# Shaping a minibinder against a HIT domain protein

The target was a HIT domain-containing protein from Alphaproteobacteria, and the binder was a 63-residue miniprotein.

Target sequence: MIQSPNDFSLDPRLAGDTIPLGDFPLSRVLMMDECRYPWVILVPRRDRLIELTDLSEAETETLWGELRQTSAAIASLGTKLNVGALGNVVAQLHIHVIARTPGDPAWPGPVWGHSPRQPWPDAQARDARAAELRARLGLAAATK

Starting binder: MSQLKRYLEVLREYLKDAENVSFDIGDDNLLSDNWPIYISFKKGGKYYEAEITPDSVKVRERR

In silico complex, binder last:
Amino acid sequence: MIQSPNDFSLDPRLAGDTIPLGDFPLSRVLMMDECRYPWVILVPRRDRLIELTDLSEAETETLWGELRQTSAAIASLGTKLNVGALGNVVAQLHIHVIARTPGDPAWPGPVWGHSPRQPWPDAQARDARAAELRARLGLAAATK
Amino acid sequence: MSQLKRYLEVLREYLKDAENVSFDIGDDNLLSDNWPIYISFKKGGKYYEAEITPDSVKVRERR
Repeated sequence: MIQSPNDFSLDPRLAGDTIPLGDFPLSRVLMMDECRYPWVILVPRRDRLIELTDLSEAETETLWGELRQTSAAIASLGTKLNVGALGNVVAQLHIHVIARTPGDPAWPGPVWGHSPRQPWPDAQARDARAAELRARLGLAAATK
Repeated sequence: MSQLKRYLEVLREYLKDAENVSFDIGDDNLLSDNWPIYISFKKGGKYYEAEITPDSVKVRERR
């Protein structure tokens, strides 16, 4: 496969840890391969995007709408959401939306940095969760 | 003013040279379009949290 220098590409570390769910108008939508938490990641599809302020005002408004849609779609999978952007390890701009439940492994603290990722042990169960999240998000069936 | 526009305004005005900028917007405030919102950032080797409302920015050093 040949890619031009200006095509959007997902950072390999994000790609390696996630299952693609589809695309919103701005963002690539991913599910973290993590069985303890419902966890969606939005990655705005702009080349070399590092900081939120790299987005135009119109793109920022679009991103905010996509975050609200994602939050609404997965809120019932927990009792509280965490929404945040982190750039410490992977510099490519990406925003996490995680459904949290009292007593989950990291509760009441942040998920990131708490413990190593626990991938789904069964690919069939993982893919079923991905399909459920796609449906909640209104995304067409995606291919990797 | 939307929460994200206010957040970006604060970032440009107060945090231009900050590192490790992140935000943690509680789900209730994001979904209900409510305040405050919070950002965390590192600047000069120290960590900070900013509490943001339409009318104020309150910054405190963490640890």

The site comprised a helical face of the target, including T53, T60, W64 and R68, and a neighboring strand from T79 to A85. The binder's first helix lay against the helical face, its first strand paired with target V83 and A85, and the following loop reached target R68 and K80.

All structures and outcomes here were computed rather than measured, so the effects are plausible but untested predictions. Each variant was made from, and compared with, the best design so far, called the template. Replacements always refer to the binder.

## Variant 1: V21I/I25V/L30M

Binder V21 grazed target A85, I25 lay against target W64 and paired with V83, and L30 contacted target W64, L67 and R68. With these replacements, the modelled complex seemed far more loosely bound. No reliable pose emerged, leaving the failure of such conservative changes unexplained. The starting design remained the template.

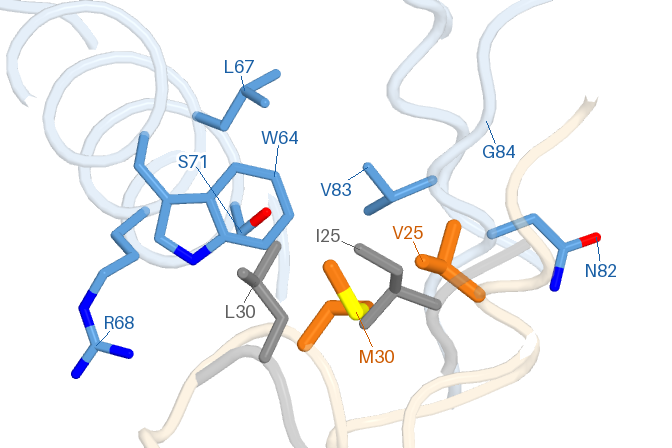
L30M and I25V on the template's pose near target W64, R68 and V83, with old side chains gray, new ones orange and target residues blue. These views use one predicted model apiece and draw its polar contacts as dashes; the text follows the consensus of the predictions, so the two can differ.

## Variant 2: L11E/D28N/L30M

Binder L11 rested on target T53, D28 brushed target K80, and L30 sat against target W64, L67 and R68. The predicted effect on binding was positive, and this became the template. E11 and M30 kept their predecessors' contacts, N28 hydrogen-bonded to the target's L81 backbone, and V21 reached target L52. Unlike aspartate, asparagine can donate a hydrogen bond, which may have helped, though no replacement was isolated.

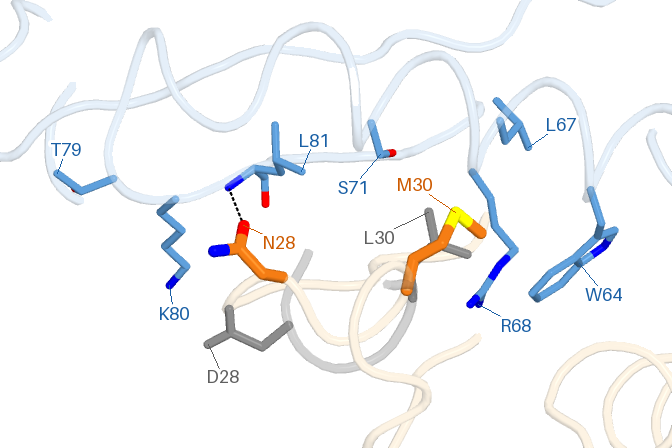
L30M and D28N beside target W64, R68, K80 and L81.

## Variant 3: L8A

Binder L8, in the first helix, lay against target E57 and T60. Taken on its own, L8A was predicted to disfavor binding and was dropped. The binder could not be placed with confidence. Alanine was probably too short to supply the packing that seated the helix.

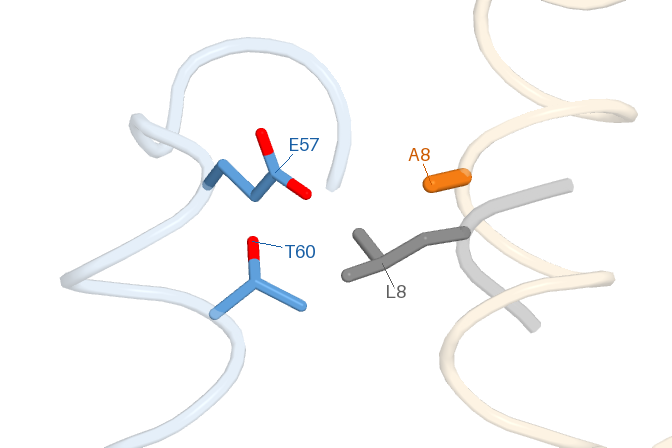
L8A opposite target E57 and T60.

## Variant 4: V21I/S22E

Binder V21 contacted target L52 and hydrogen-bonded through its backbone to target E51, while S22 touched and hydrogen-bonded to target A85. With V21I/S22E, the predicted affinity rose, and both were carried forward. I21 kept the backbone bond and lay against target E51 and T53, and E22 reached target L86. The longer side chains may have covered these residues better, although Q3 lost contact with target W64.

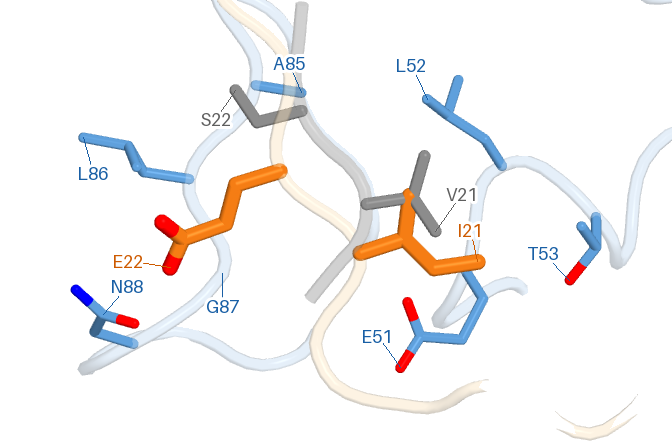
V21I and S22E near target E51, T53, A85 and L86.

## Variant 5: L15A/I21F

Binder L15 only skimmed target T53, whereas I21 engaged target E51 and T53. The takeaway for this pair was that predicted binding deteriorated sharply, so the template stood. A15 had no lasting contact, and F21 merely grazed target A85. The backbone bonds from N20 to target E51 and from F23 to target A85 also disappeared, suggesting that the bulky ring displaced this segment, though L15A may have contributed.

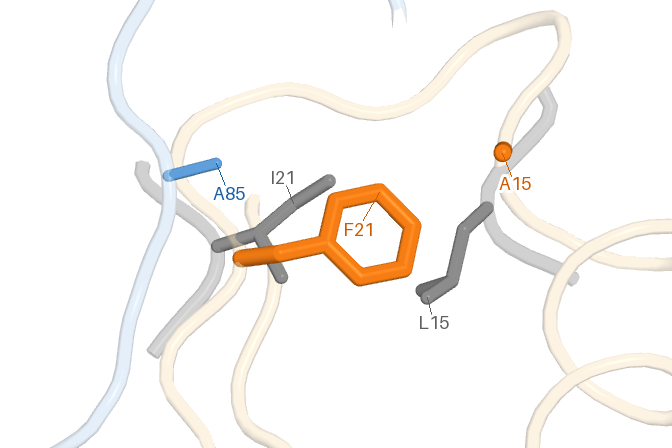
I21F and L15A near target A85, with the old binder overlaid on the new pose.

## Variant 6: P36V

Binder P36 sat in a loop with no persistent target contact. With P36V, the modelled complex seemed more tightly bound, and the replacement was kept. V36 also stayed clear of the target, but M30 gained contact with target S71. The benefit was probably indirect: removing proline's backbone constraint may have let the loop settle differently.

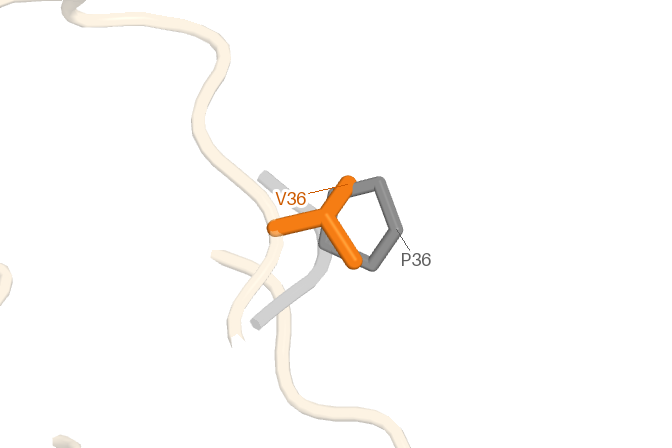
P36V, with no target residue close enough to be drawn.

## Variant 7: Y7H/E11S/E22M

Binder Y7 lay on target T60 and W64, E11 on target T53, and E22 on target L86 and G87, hydrogen-bonding to the latter's backbone. The computed effect on binding was strongly negative, and the variant was discarded. It had no dependable pose. Smaller side chains at 7 and 11 may have undercut the helix's packing, but E22M could share the blame.

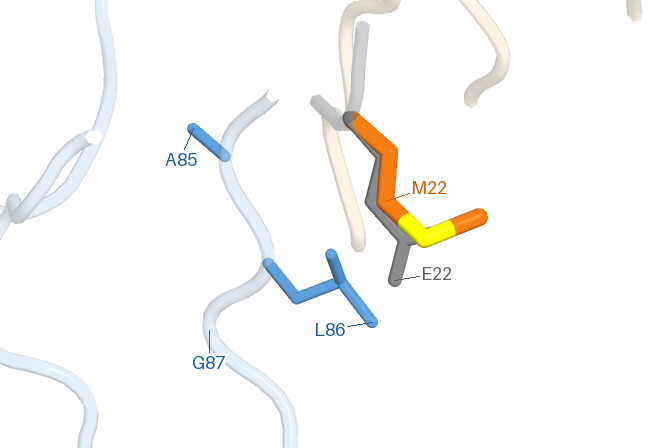
E22M beside target A85, L86 and G87.

## Variant 8: L4A/F23M/D24V

Binder L4 contacted target T60, E61 and W64. F23 paired with target A85 and spread over L52, V83, G84 and I95, while D24 grazed target V83 and G84. Taken together, the replacements were predicted to favor binding, giving a new template.

A4 still touched target E61 and W64, M23 kept the pairing and lay against target L52 and W64, and V24 remained peripheral. K5 gained a salt bridge to target E61 and Y7 reached target L52, while D27 lost a backbone bond to target L81. Less bulk at 4 and 23 may have let the helix sit closer, and valine suits a strand, but their contributions were not separated.

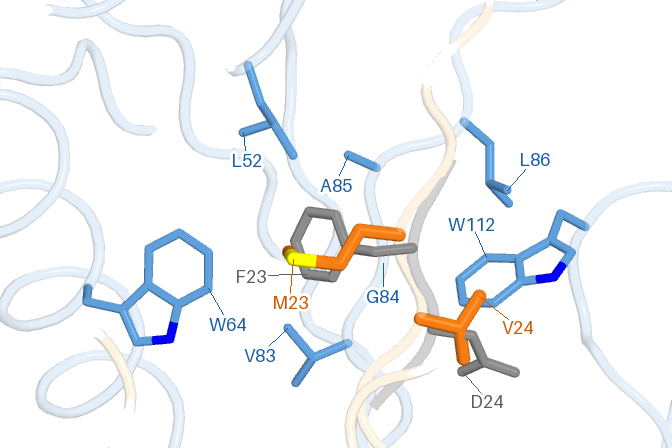
F23M and D24V near target L52, W64, V83 and A85.

## Variant 9: E22K

Binder E22 rested on target L86 and hydrogen-bonded to target N88. With E22K, the predicted affinity stayed about where it was, and E22 was retained. K22 made the same contacts, although N28 lost side-chain bonds to the target backbone. A long polar side chain of either charge apparently served here.

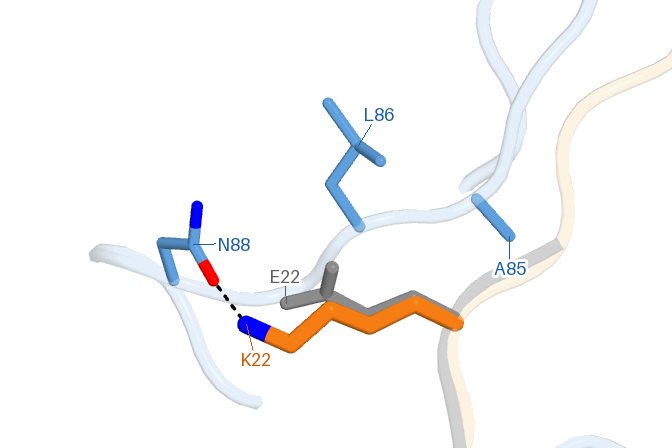
E22K beside target L86 and N88.

## Variant 10: N28D/M30L

Binder N28 hydrogen-bonded to the target backbone at T79 and L81, and M30 contacted target W64, L67, R68, S71 and V83. The takeaway for this double reversion was that predicted binding deteriorated, so it was rejected. D28 only brushed target K80 and L81, and L30 missed target S71 and V83. Losing both the amide donor and methionine's reach probably loosened the loop.

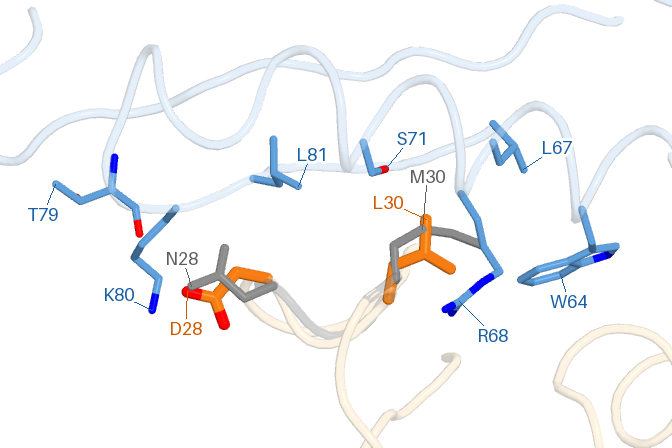
M30L and N28D near target R68, S71, T79 and L81.

## Variant 11: Y7D/E22K/L31I

Binder Y7 covered target L52, T60 and W64, E22 met target L86 and N88, and L31 lay on target R68, S71 and A72. The modelled complex seemed much more loosely bound, and the template stood. No trustworthy pose was found. Since E22K alone was tolerated, suspicion fell on Y7D, which put a charge against a largely nonpolar patch, though L31I was not cleared.

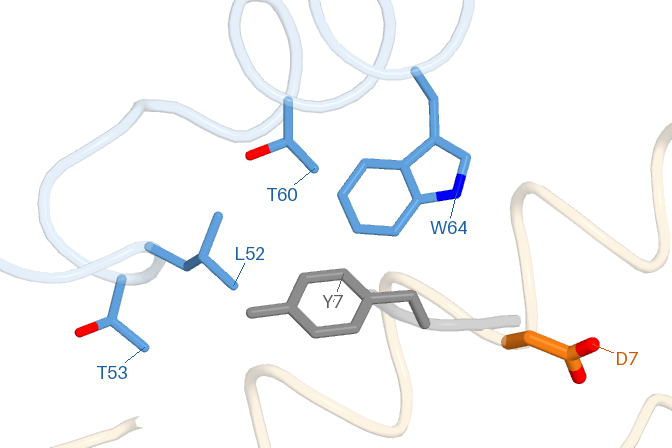
Y7D on the template's pose near target L52, T60 and W64.

## Variant 12: A4L/D27H

Binder A4 touched target E61 and W64, while D27 lay on target K80 and hydrogen-bonded to target N82. The predicted effect on binding was strongly negative, and neither was kept. L4 retained alanine's contacts, but H27 barely reached the target. The K5 salt bridge and Y7's contact with target L52, both gained in variant 8, vanished. Leucine may have propped the helix away, while histidine removed a favorable charge beside target K80.

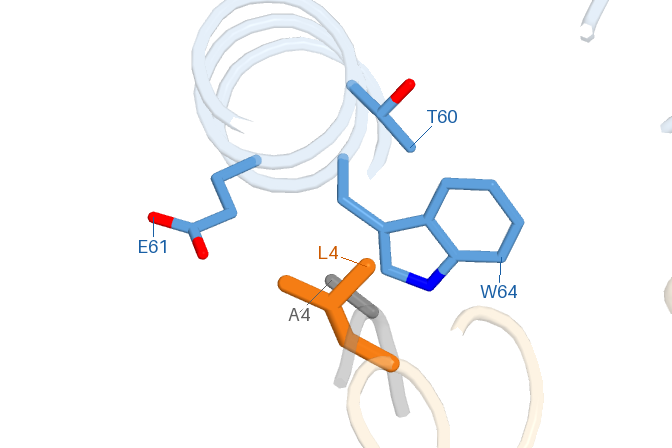
A4L opposite target T60, E61 and W64.

## Variant 13: I25V/D27E

Binder I25 touched and paired with target V83, and D27 engaged target K80 and N82. Together, the replacements appeared binding-neutral in the model and were not adopted. V25 kept the pairing and touched target W64, while E27 formed a salt bridge with target K80. Losses elsewhere, including Y7's contact with target L52, may have offset these gains.

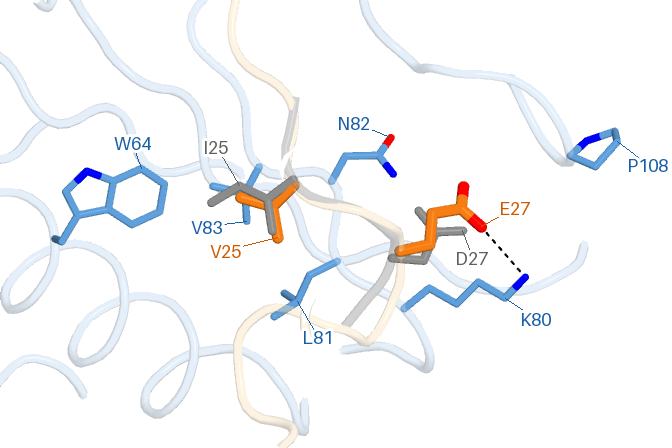
D27E and I25V near target W64, K80, N82 and V83.

## Variant 14: R12K/L15Q/N20H

Binder R12 formed a salt bridge with target E57, L15 skimmed target T53, and N20's backbone bonded to target E51. With these replacements, the predicted affinity fell, and the template was retained. All of those contacts survived, and N28 lost its bond to target T79. The contacts offered no clear explanation.

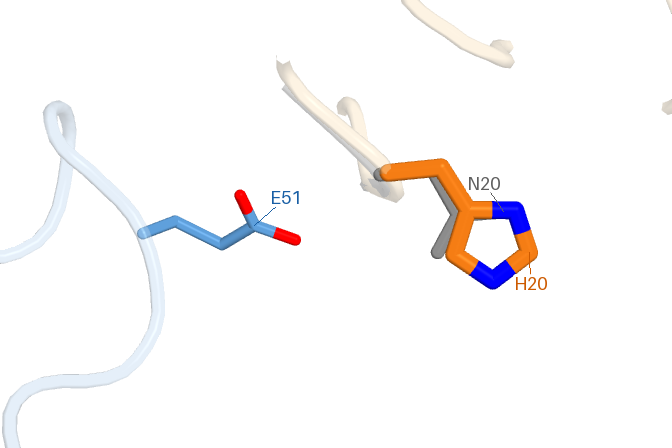
N20H beside target E51.

## Variant 15: V10A

Binder V10, in the first helix, had no lasting target contact. The takeaway for V10A was that predicted binding held steady, and V10 stayed. A10 was likewise out of contact, so this position probably mattered little to the interface.

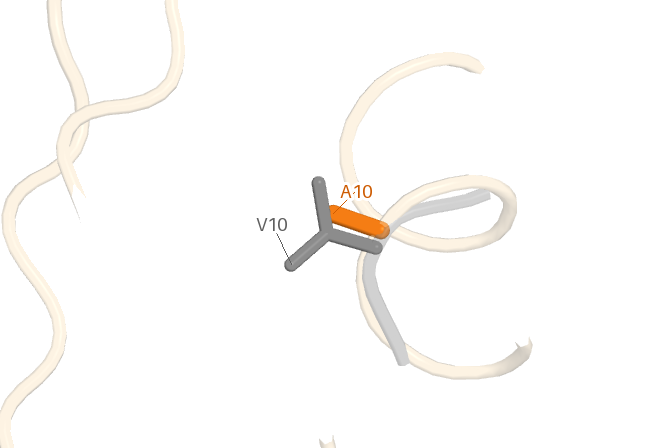
V10A, with no target residue within drawing range.

## Variant 16: D27E

Binder D27 rested on target K80 and hydrogen-bonded to target N82. With D27E alone, the modelled complex seemed about as tightly bound, so the template was unchanged. E27 exchanged the hydrogen bond for a salt bridge with target K80, apparently an even trade.

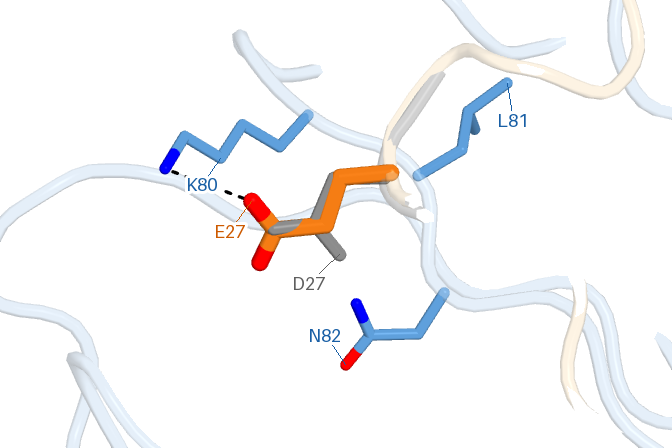
D27E beside target K80, L81 and N82.

## Variant 17: Y7F/F41Y/A50L

Binder Y7 covered target L52, T60 and W64, while F41 and A50, in later strands, made no persistent target contact. The predicted effect on binding was neutral, and nothing was carried forward. F7 kept the same partners, and Y41 and L50 stayed off the interface. The ring at 7 therefore seemed to matter more than its hydroxyl.

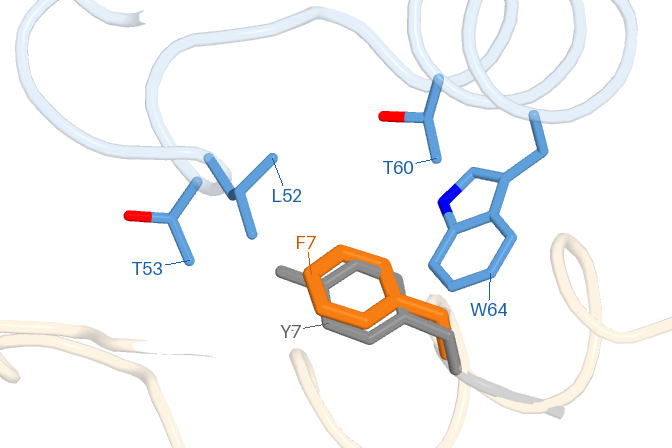
Y7F against target L52, T60 and W64.

## Variant 18: E22W/V24E/M30Y

Binder E22 met target L86 and N88, V24 grazed the target strand, and M30 nestled among target W64, L67, R68, S71 and V83. As a set, the replacements were predicted to disfavor binding strongly and were discarded. W22 lost the bond to target N88, E24 stayed peripheral, and Y30 left the target helix for target L81. Tyrosine may have been too bulky for methionine's niche, though it was not tested alone.

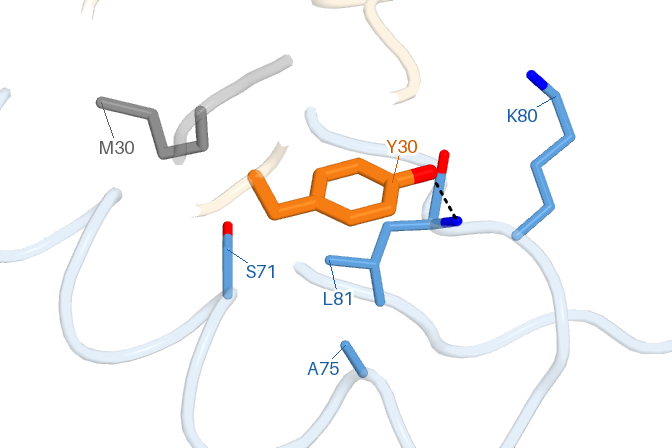
M30Y near target S71, K80 and L81, with the old binder overlaid on the new pose.

## Variant 19: E11D/L15R

Binder E11 lay against target T53, which L15 only skimmed. With E11D/L15R, the predicted affinity fell steeply, and the template stood. D11 scarcely reached target T53, R15 touched that residue and bonded to its backbone, and Y7 lost target L52. Shortening residue 11 or enlarging residue 15 may have shifted the helix at a cost the new bond could not repay.

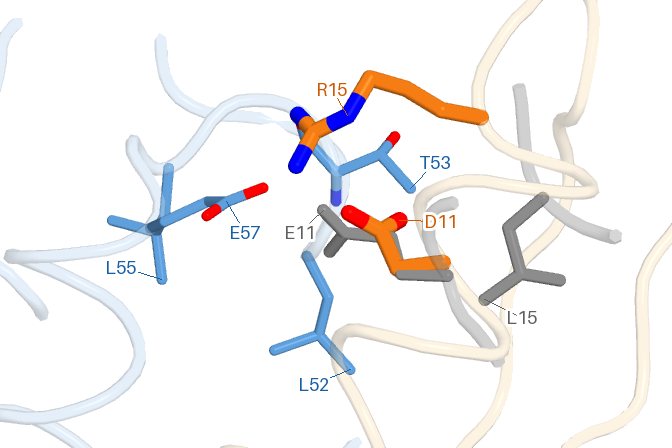
L15R and E11D near target L52, T53 and E57.

## The final design

Variant 8 was the best overall, carrying L4A/L11E/V21I/S22E/F23M/D24V/D28N/L30M/P36V. Its interface was modelled with confidence, and its predicted binding was far better than the starting design's.

Final binder: MSQAKRYLEVEREYLKDAENIEMVIGDNNMLSDNWVIYISFKKGGKYYEAEITPDSVKVRERR

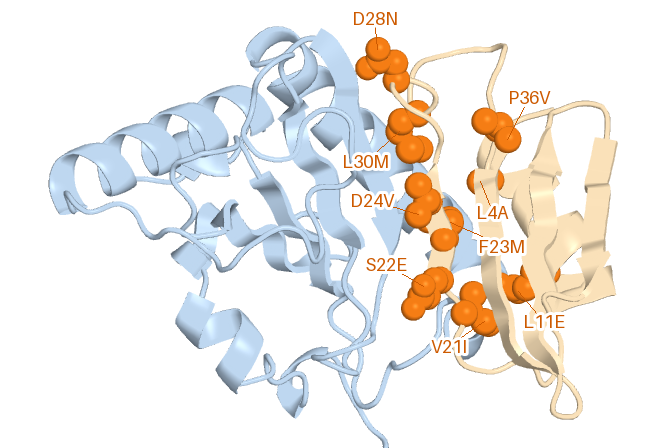
The final complex, with the target pale blue, the binder pale orange and side chains differing from the start as orange spheres.

## What the target wants from a binder

On the binder's helix, the predictions favored an aromatic ring at 7 over target L52, T60 and W64, with leucine at 8 and a small residue at 4. Glutamate at 11 reached target T53, while K5 and R12 complemented target E61 and E57.

Along the strand, they favored backbone pairing with target V83 and A85, carried by methionine at 23 and isoleucine or valine at 25. Isoleucine suited 21, and either glutamate or lysine suited 22. In the loop, they favored an acid at 27 beside target K80, asparagine at 28 for the target backbone, and methionine at 30 with leucine at 31 against the target helix. Valine at 36 helped without touching the target.

The predictions argued against alanine at 8. More tentatively, because these came in combinations, they disfavored small or charged residues at 7, short ones at 11, arginine at 15, histidine at 27 and aromatic bulk at 21 or 30.